Designing a nanobody against a bacterial MGMT family protein

This site mixes exposed leucines and prolines with glutamates, arginines and open stretches of backbone. A binder has to cover the nonpolar groups without stranding the polar ones, which lose water when buried and need new partners.

The target is a bacterial MGMT family protein: MSKLEKKGPAADKGRVVGPGFNKRVYALVQKIPRGSVATYGDIAAALGEAKVARHVGWALAALQKAADNELYNGESVPWHRVVNARGTISVGGNPLRPPEQALRLREEGVEVSAQNKLQLDKYRLRNIST

The starting nanobody, numbered sequentially and not by an antibody scheme: QVQLQESGGGLVQPGGSLRLSCAASGSLSDIIFNGWYRQAPGKQREPVAISVRSGKTHYAEPVKGRFTISRDNAQNKVYLQMNSLKPEDTAVYYCWLLYEGATRRSWGQGTQVTVSS

All structures and shifts in binding here are computed, and none has been checked by experiment. Each round makes replacements in the parent, the best nanobody so far, and is judged against it.

Round 1. In CDR3, Trp96 packs on target Leu103, while Arg105 forms salt bridges with target Glu100 and Glu107. What does Trp96Met/Arg105His do?

Result: It comes out behind in the prediction, with no reliable pose. Methionine offers less packing surface, and histidine is short and mostly neutral, so either could be responsible.

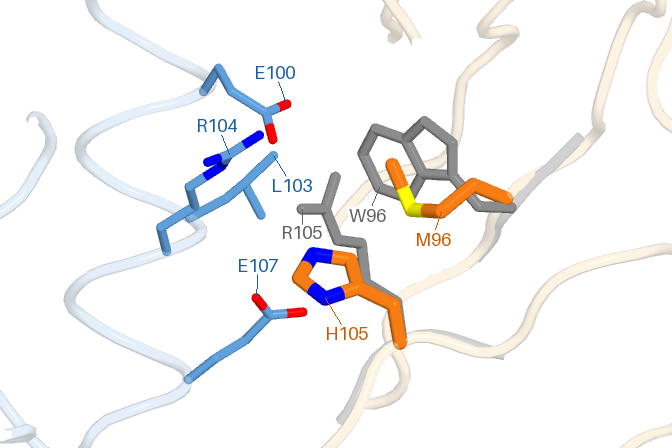
Trp96Met/Arg105His near target Glu100, Leu103, Arg104 and Glu107, with old side chains gray, new ones orange and target residues blue. These views use one predicted model apiece and draw its polar contacts as dashes; the text counts only contacts that most of the models share.

Round 2. Phe33 in CDR1 lies against target Leu103 and Arg106, and Leu98 in CDR3 grazes the same leucine. How does Phe33Gly/Leu98Glu fare?

Result: The calculation strongly disfavors it and finds no dependable placement. Losing a ring while putting a charge beside target Leu103 may spoil a nonpolar patch.

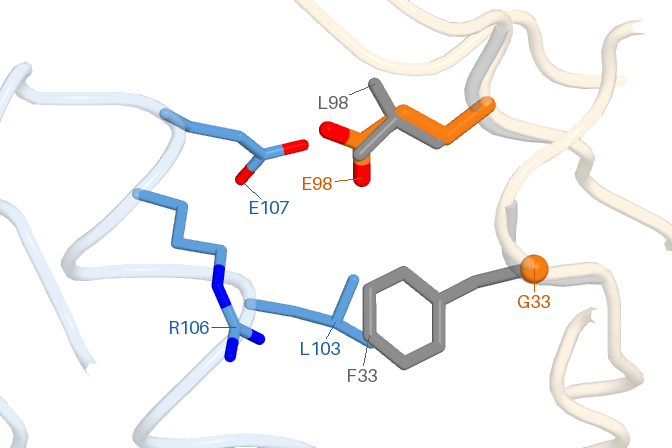
Phe33Gly/Leu98Glu with target Leu103, Arg106 and Glu107.

Round 3. His58 in CDR2 rests on target Pro99, and Arg105 bridges the two target glutamates. What follows from His58Val/Arg105His?

Result: The variant underperforms badly in silico, and its pose is uncertain. Histidine at 105 recurs from round 1, casting suspicion on the lost salt bridges without clearing valine.

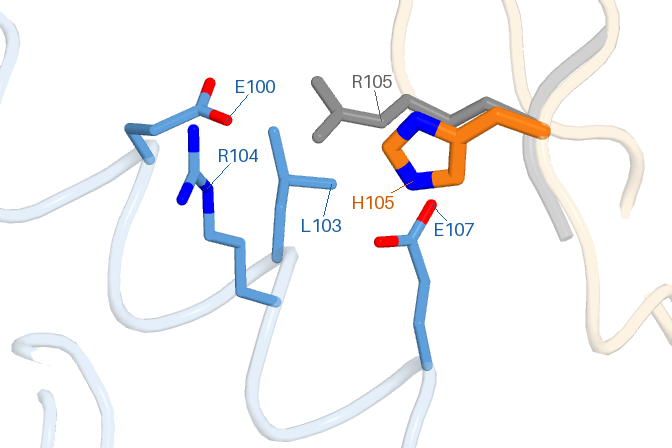
Arg105His with target Glu100, Leu103, Arg104 and Glu107.

Round 4. Leu98 brushes target Leu103, and the binder's Arg104 brushes target Glu107. What about Leu98Lys/Arg104Phe?

Result: The pair is predicted to be damaging. With no trustworthy pose and such faint original contacts, the cause is unclear, though CDR3 may need these residues for its shape.

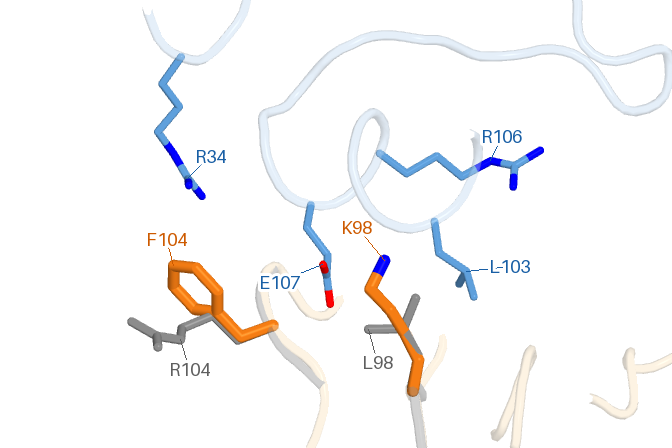
Leu98Lys/Arg104Phe with target Arg34, Leu103, Arg106 and Glu107.

Round 5. Tyr59 in CDR2 only skims target Pro95 and Leu96, as binder Arg104 does target Glu107. How does Tyr59Leu/Arg104His compare?

Result: It is disfavored by the calculation and cannot be placed with confidence. These light contacts do not explain the loss.

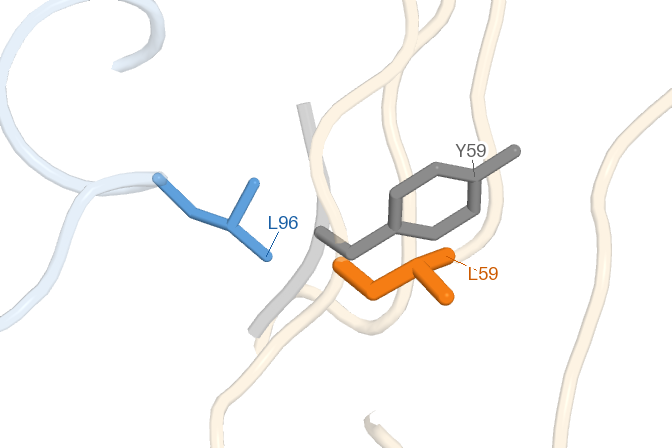
Tyr59Leu with target Leu96.

Round 6. Leu98 sits at the edge of target Leu103, and Arg105 pairs with target Glu100 and Glu107. What is the effect of Leu98Ile/Arg105Ser?

Result: This variant comes out far behind in the prediction, without a settled pose. Serine cannot form salt bridges, and isoleucine's branching near the backbone may also disturb the loop.

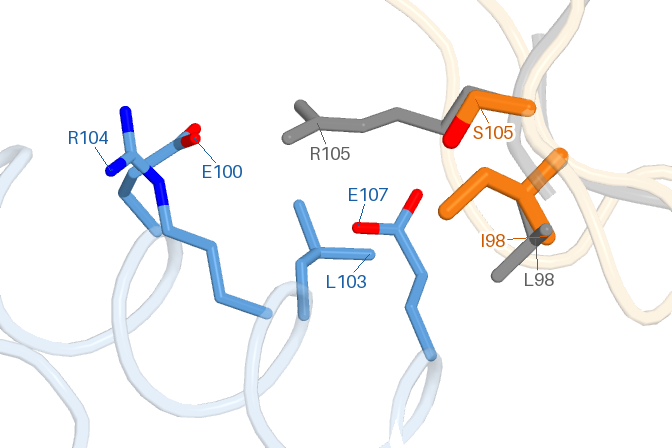
Leu98Ile/Arg105Ser with target Glu100, Leu103, Arg104 and Glu107.

Round 7. Ile50 in CDR2 packs on target Leu96 and Pro99, while Tyr59 lightly meets target Pro95 and Leu96. What happens with Ile50Tyr/Tyr59Trp?

Result: The change is predicted to be highly damaging, and no clear pose emerges. Two larger side chains may crowd this patch.

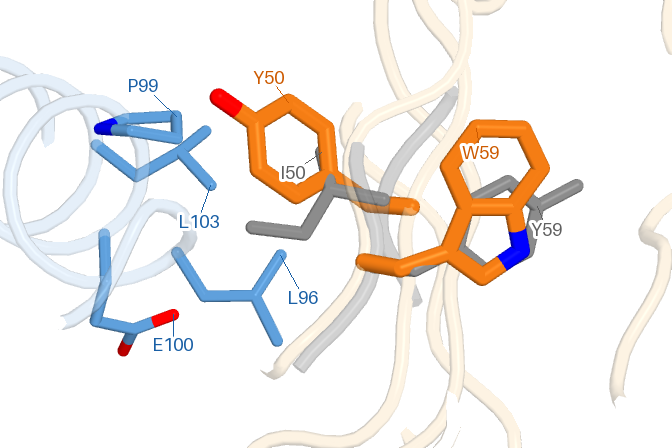
Ile50Tyr/Tyr59Trp with target Leu96, Pro99, Glu100 and Leu103.

Round 8. Neither Val52 nor Arg53 in CDR2 keeps a steady contact with the target. What does Val52Leu/Arg53Ser bring?

Result: It comes out far ahead in the prediction and becomes the parent. Leu52 just reaches target Pro99, Ser53 stays clear, and His58 now packs on target Pro95. Framework Gln44 gains a hydrogen bond to the backbone of target Gln64 but stops packing on target Ala66 and Asn73, and Arg105 stops packing on target Glu107. The binder may be seated better, though neither replacement can be credited alone.

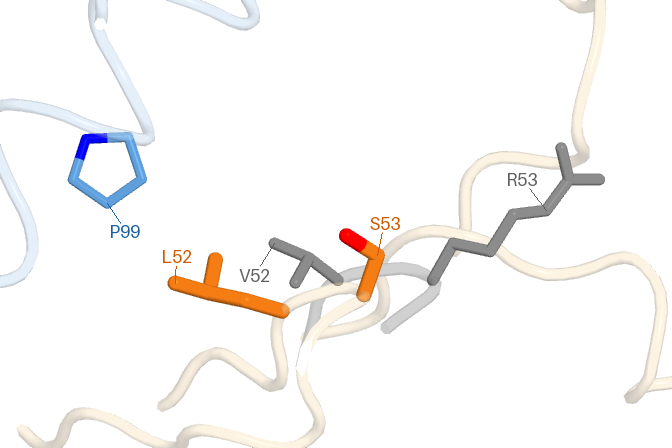
Val52Leu/Arg53Ser with target Pro99.

Round 9. Tyr59 still skims target Pro95 and Leu96, and Leu98 target Leu103. Where does Tyr59Lys/Leu98Glu land?

Result: It falls far behind in the prediction, with no credible pose. Both replacements put charges beside nonpolar target residues, where shedding water may be costly.

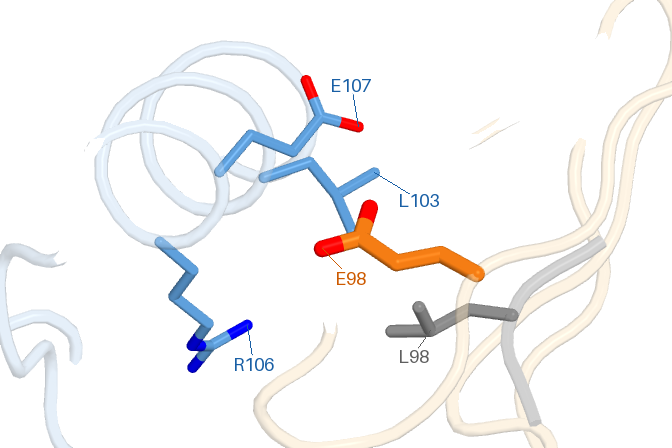
Leu98Glu with target Leu103, Arg106 and Glu107.

Round 10. Asp30 in CDR1 has no lasting target contact, and His58 packs on target Pro95. How does Asp30Arg/His58Pro perform?

Result: The calculation favors it, making it the new parent. Pro58 packs on target Pro95 and Leu96, and Leu52 now packs on target Pro99. A compact nonpolar ring plausibly suits this patch, although Arg30, which stays off the target, could contribute indirectly.

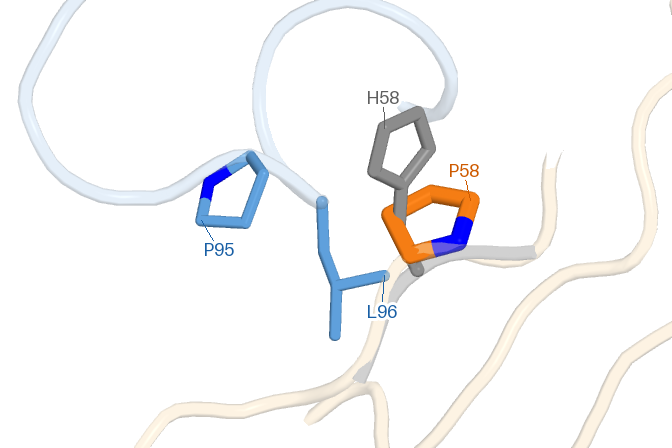
His58Pro with target Pro95 and Leu96.

Round 11. Leu98 grazes target Leu103, on which Arg105 now packs while bridging target Glu100 and Glu107. What comes of Leu98Ile/Arg105Lys?

Result: It underperforms by a wide margin in silico and lacks a reliable pose. Lysine keeps the charge but not arginine's forked head, and Leu98Ile, shared with round 6, is also suspect.

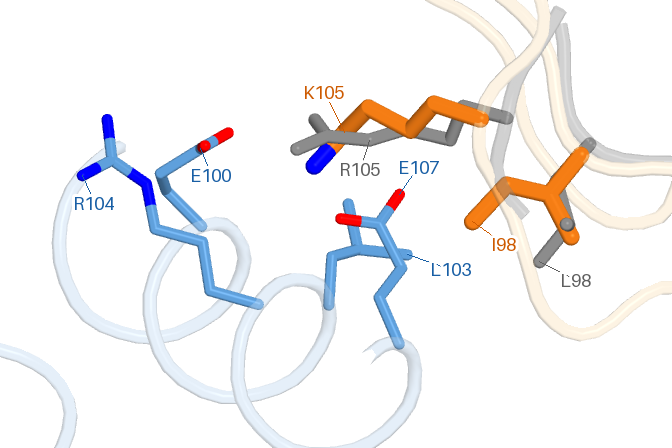
Leu98Ile/Arg105Lys with target Glu100, Leu103, Arg104 and Glu107.

Round 12. Ile50 covers target Leu96 and Pro99, and Arg105 holds both target glutamates. What does Ile50Lys/Arg105Lys change?

Result: It is predicted to be tolerated, about level with the parent, which is retained. The pose differs, however. Lys50 loses the packing and approaches the like charge of target Arg104, while Lys105 packs on target Leu103 and pairs only with target Glu107. Lysine at 105 can therefore be accommodated, so Leu98Ile may have mattered in round 11, though the altered pose blurs the comparison.

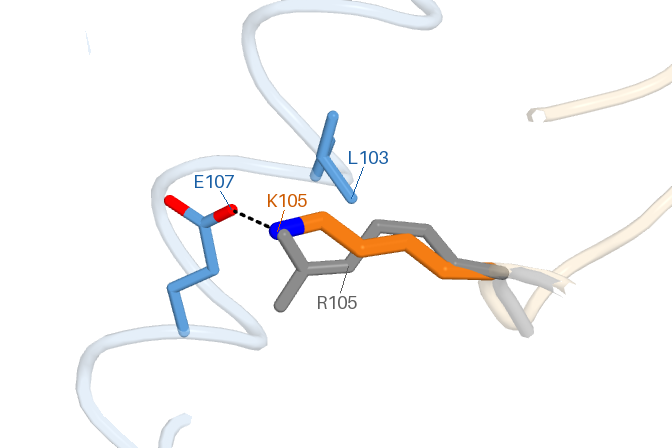
Arg105Lys with target Leu103 and Glu107, the parent laid onto the new pose.

Round 13. In CDR3, Thr103 brushes target Arg106 and Glu107, and binder Arg104 lies near the like charge of target Arg34. How does Thr103Glu/Arg104Ala do?

Result: The calculation disfavors it. Glu103 keeps the same faint contacts, Ala104 grazes target Glu107, and Arg105 packs on that glutamate again. Removing a repulsion is not enough, perhaps because the loop becomes more negative beside an acidic target residue.

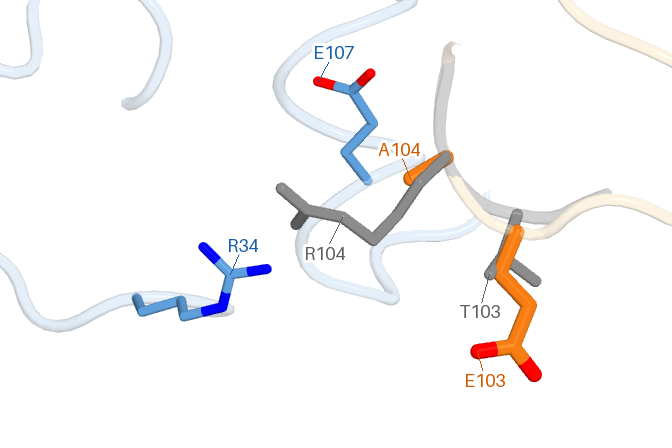
Thr103Glu/Arg104Ala with target Arg34 and Glu107.

Round 14. Thr103 lightly meets target Arg106 and Glu107, while Arg105 packs on target Leu103 and supplies two salt bridges. What about Thr103Gly/Arg105Leu?

Result: It is predicted to be severely damaging, leaving the pose in doubt. Leucine offers the target's glutamates no partner, and glycine may loosen the loop.

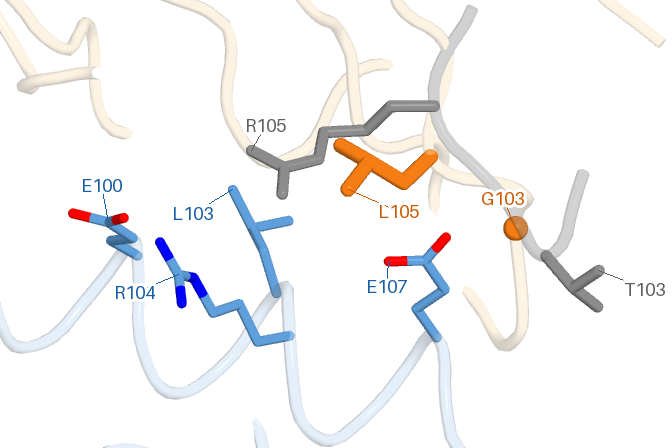
Thr103Gly/Arg105Leu with target Glu100, Leu103, Arg104 and Glu107.

Round 15. Binder Arg104 sits near target Arg34, and Arg105, though paired with the glutamates, sits near the target's own Arg104. How does Arg104Gln/Arg105His turn out?

Result: It comes out well behind in the prediction, with no firm placement. Attraction to the target's glutamates probably outweighs these repulsions.

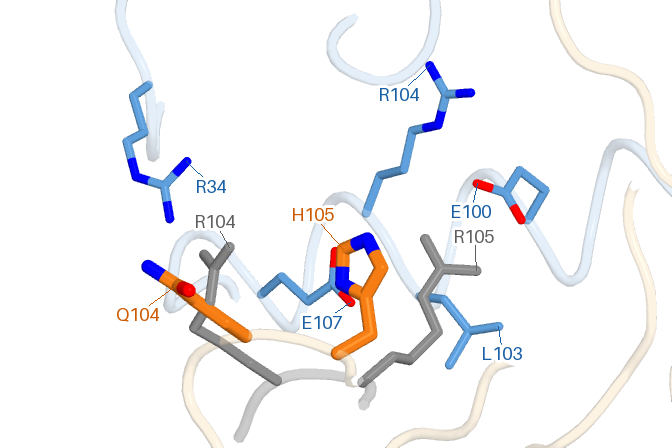
Arg104Gln/Arg105His with target Arg34, Glu100, Leu103, Arg104 and Glu107.

Round 16. Phe33 packs on target Leu103, and Ser54 in CDR2 makes no steady target contact. What is the effect of Phe33Glu/Ser54Asp?

Result: The variant outperforms the parent in silico and takes its place. Glu33 only grazes target Leu103 and Asp54 stays off the target, so the contacts do not explain the gain. The ring at 33 appears dispensable here, which suggests that round 2 suffered from Leu98Glu or from glycine in particular.

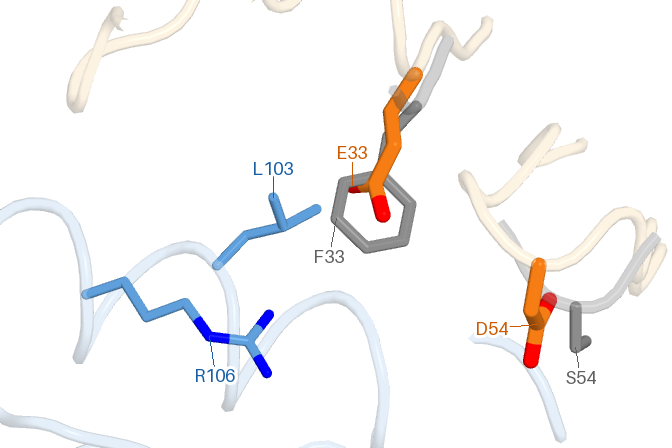
Phe33Glu/Ser54Asp with target Leu103 and Arg106.

Round 17. Ser29 and Ile32 in CDR1 have no stable contact with the target. What does Ser29Gly/Ile32Leu do?

Result: It is predicted to be tolerated, with no clear change, and the parent stays. Neither new residue engages the target, which probably accounts for this.

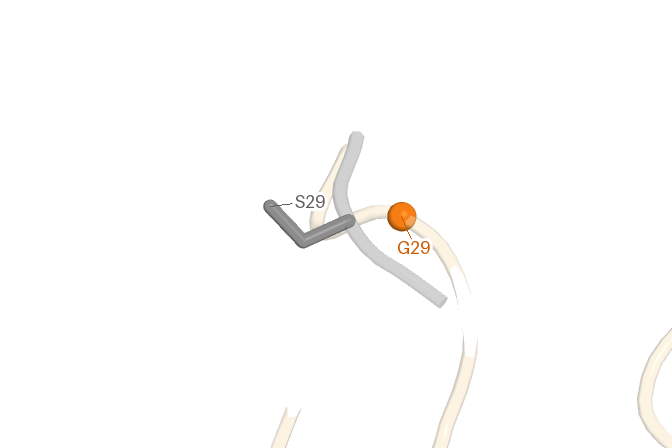
Ser29Gly, with no target residue close enough to draw.

The best design is that of round 16, carrying Asp30Arg/Phe33Glu/Val52Leu/Arg53Ser/Ser54Asp/His58Pro. It comes out far ahead of the start in the prediction, with a confidently modelled interface.

Its sequence: QVQLQESGGGLVQPGGSLRLSCAASGSLSRIIENGWYRQAPGKQREPVAISLSDGKTPYAEPVKGRFTISRDNAQNKVYLQMNSLKPEDTAVYYCWLLYEGATRRSWGQGTQVTVSS

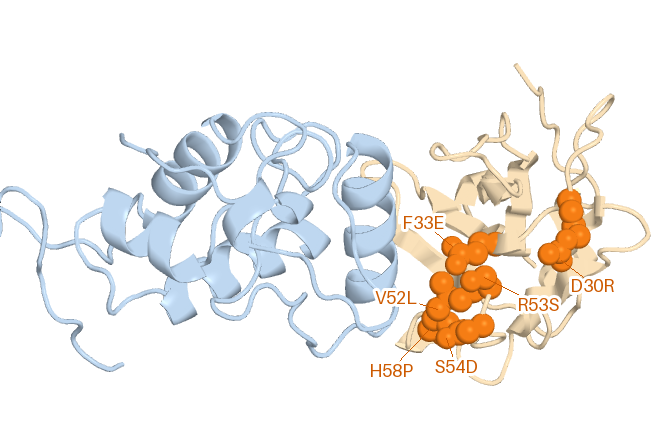
The final complex, with the target pale blue, the binder pale orange and side chains that differ from the start as orange spheres.

The predictions favor compact nonpolar side chains over target Pro95, Leu96 and Pro99, supplied by the binder's Pro47, Ile50, Leu52 and Pro58, with Trp96 covering target Leu103. They also favor a long positive side chain at binder position 105. Arginine there pairs with target Glu100 and Glu107 and hydrogen-bonds to the latter's backbone, whereas lysine holds level only in a different pose.

The framework supplies further polar contacts, none tested by replacement. Tyr37 hydrogen-bonds to target Glu100, Gly42 bonds backbone to backbone with target Asp68, and Gln44 bonds to the backbone of target Leu63, Gln64, Ala66 and Gly74.

The calculations argue against uncharged residues at binder position 105, against added bulk at 50 and 59 together, and against replacing the binder's Tyr59, Leu98 or Arg104, however slight their contacts look. Because every replacement came in a pair, these cautions describe patterns and do not establish the effect of any single residue.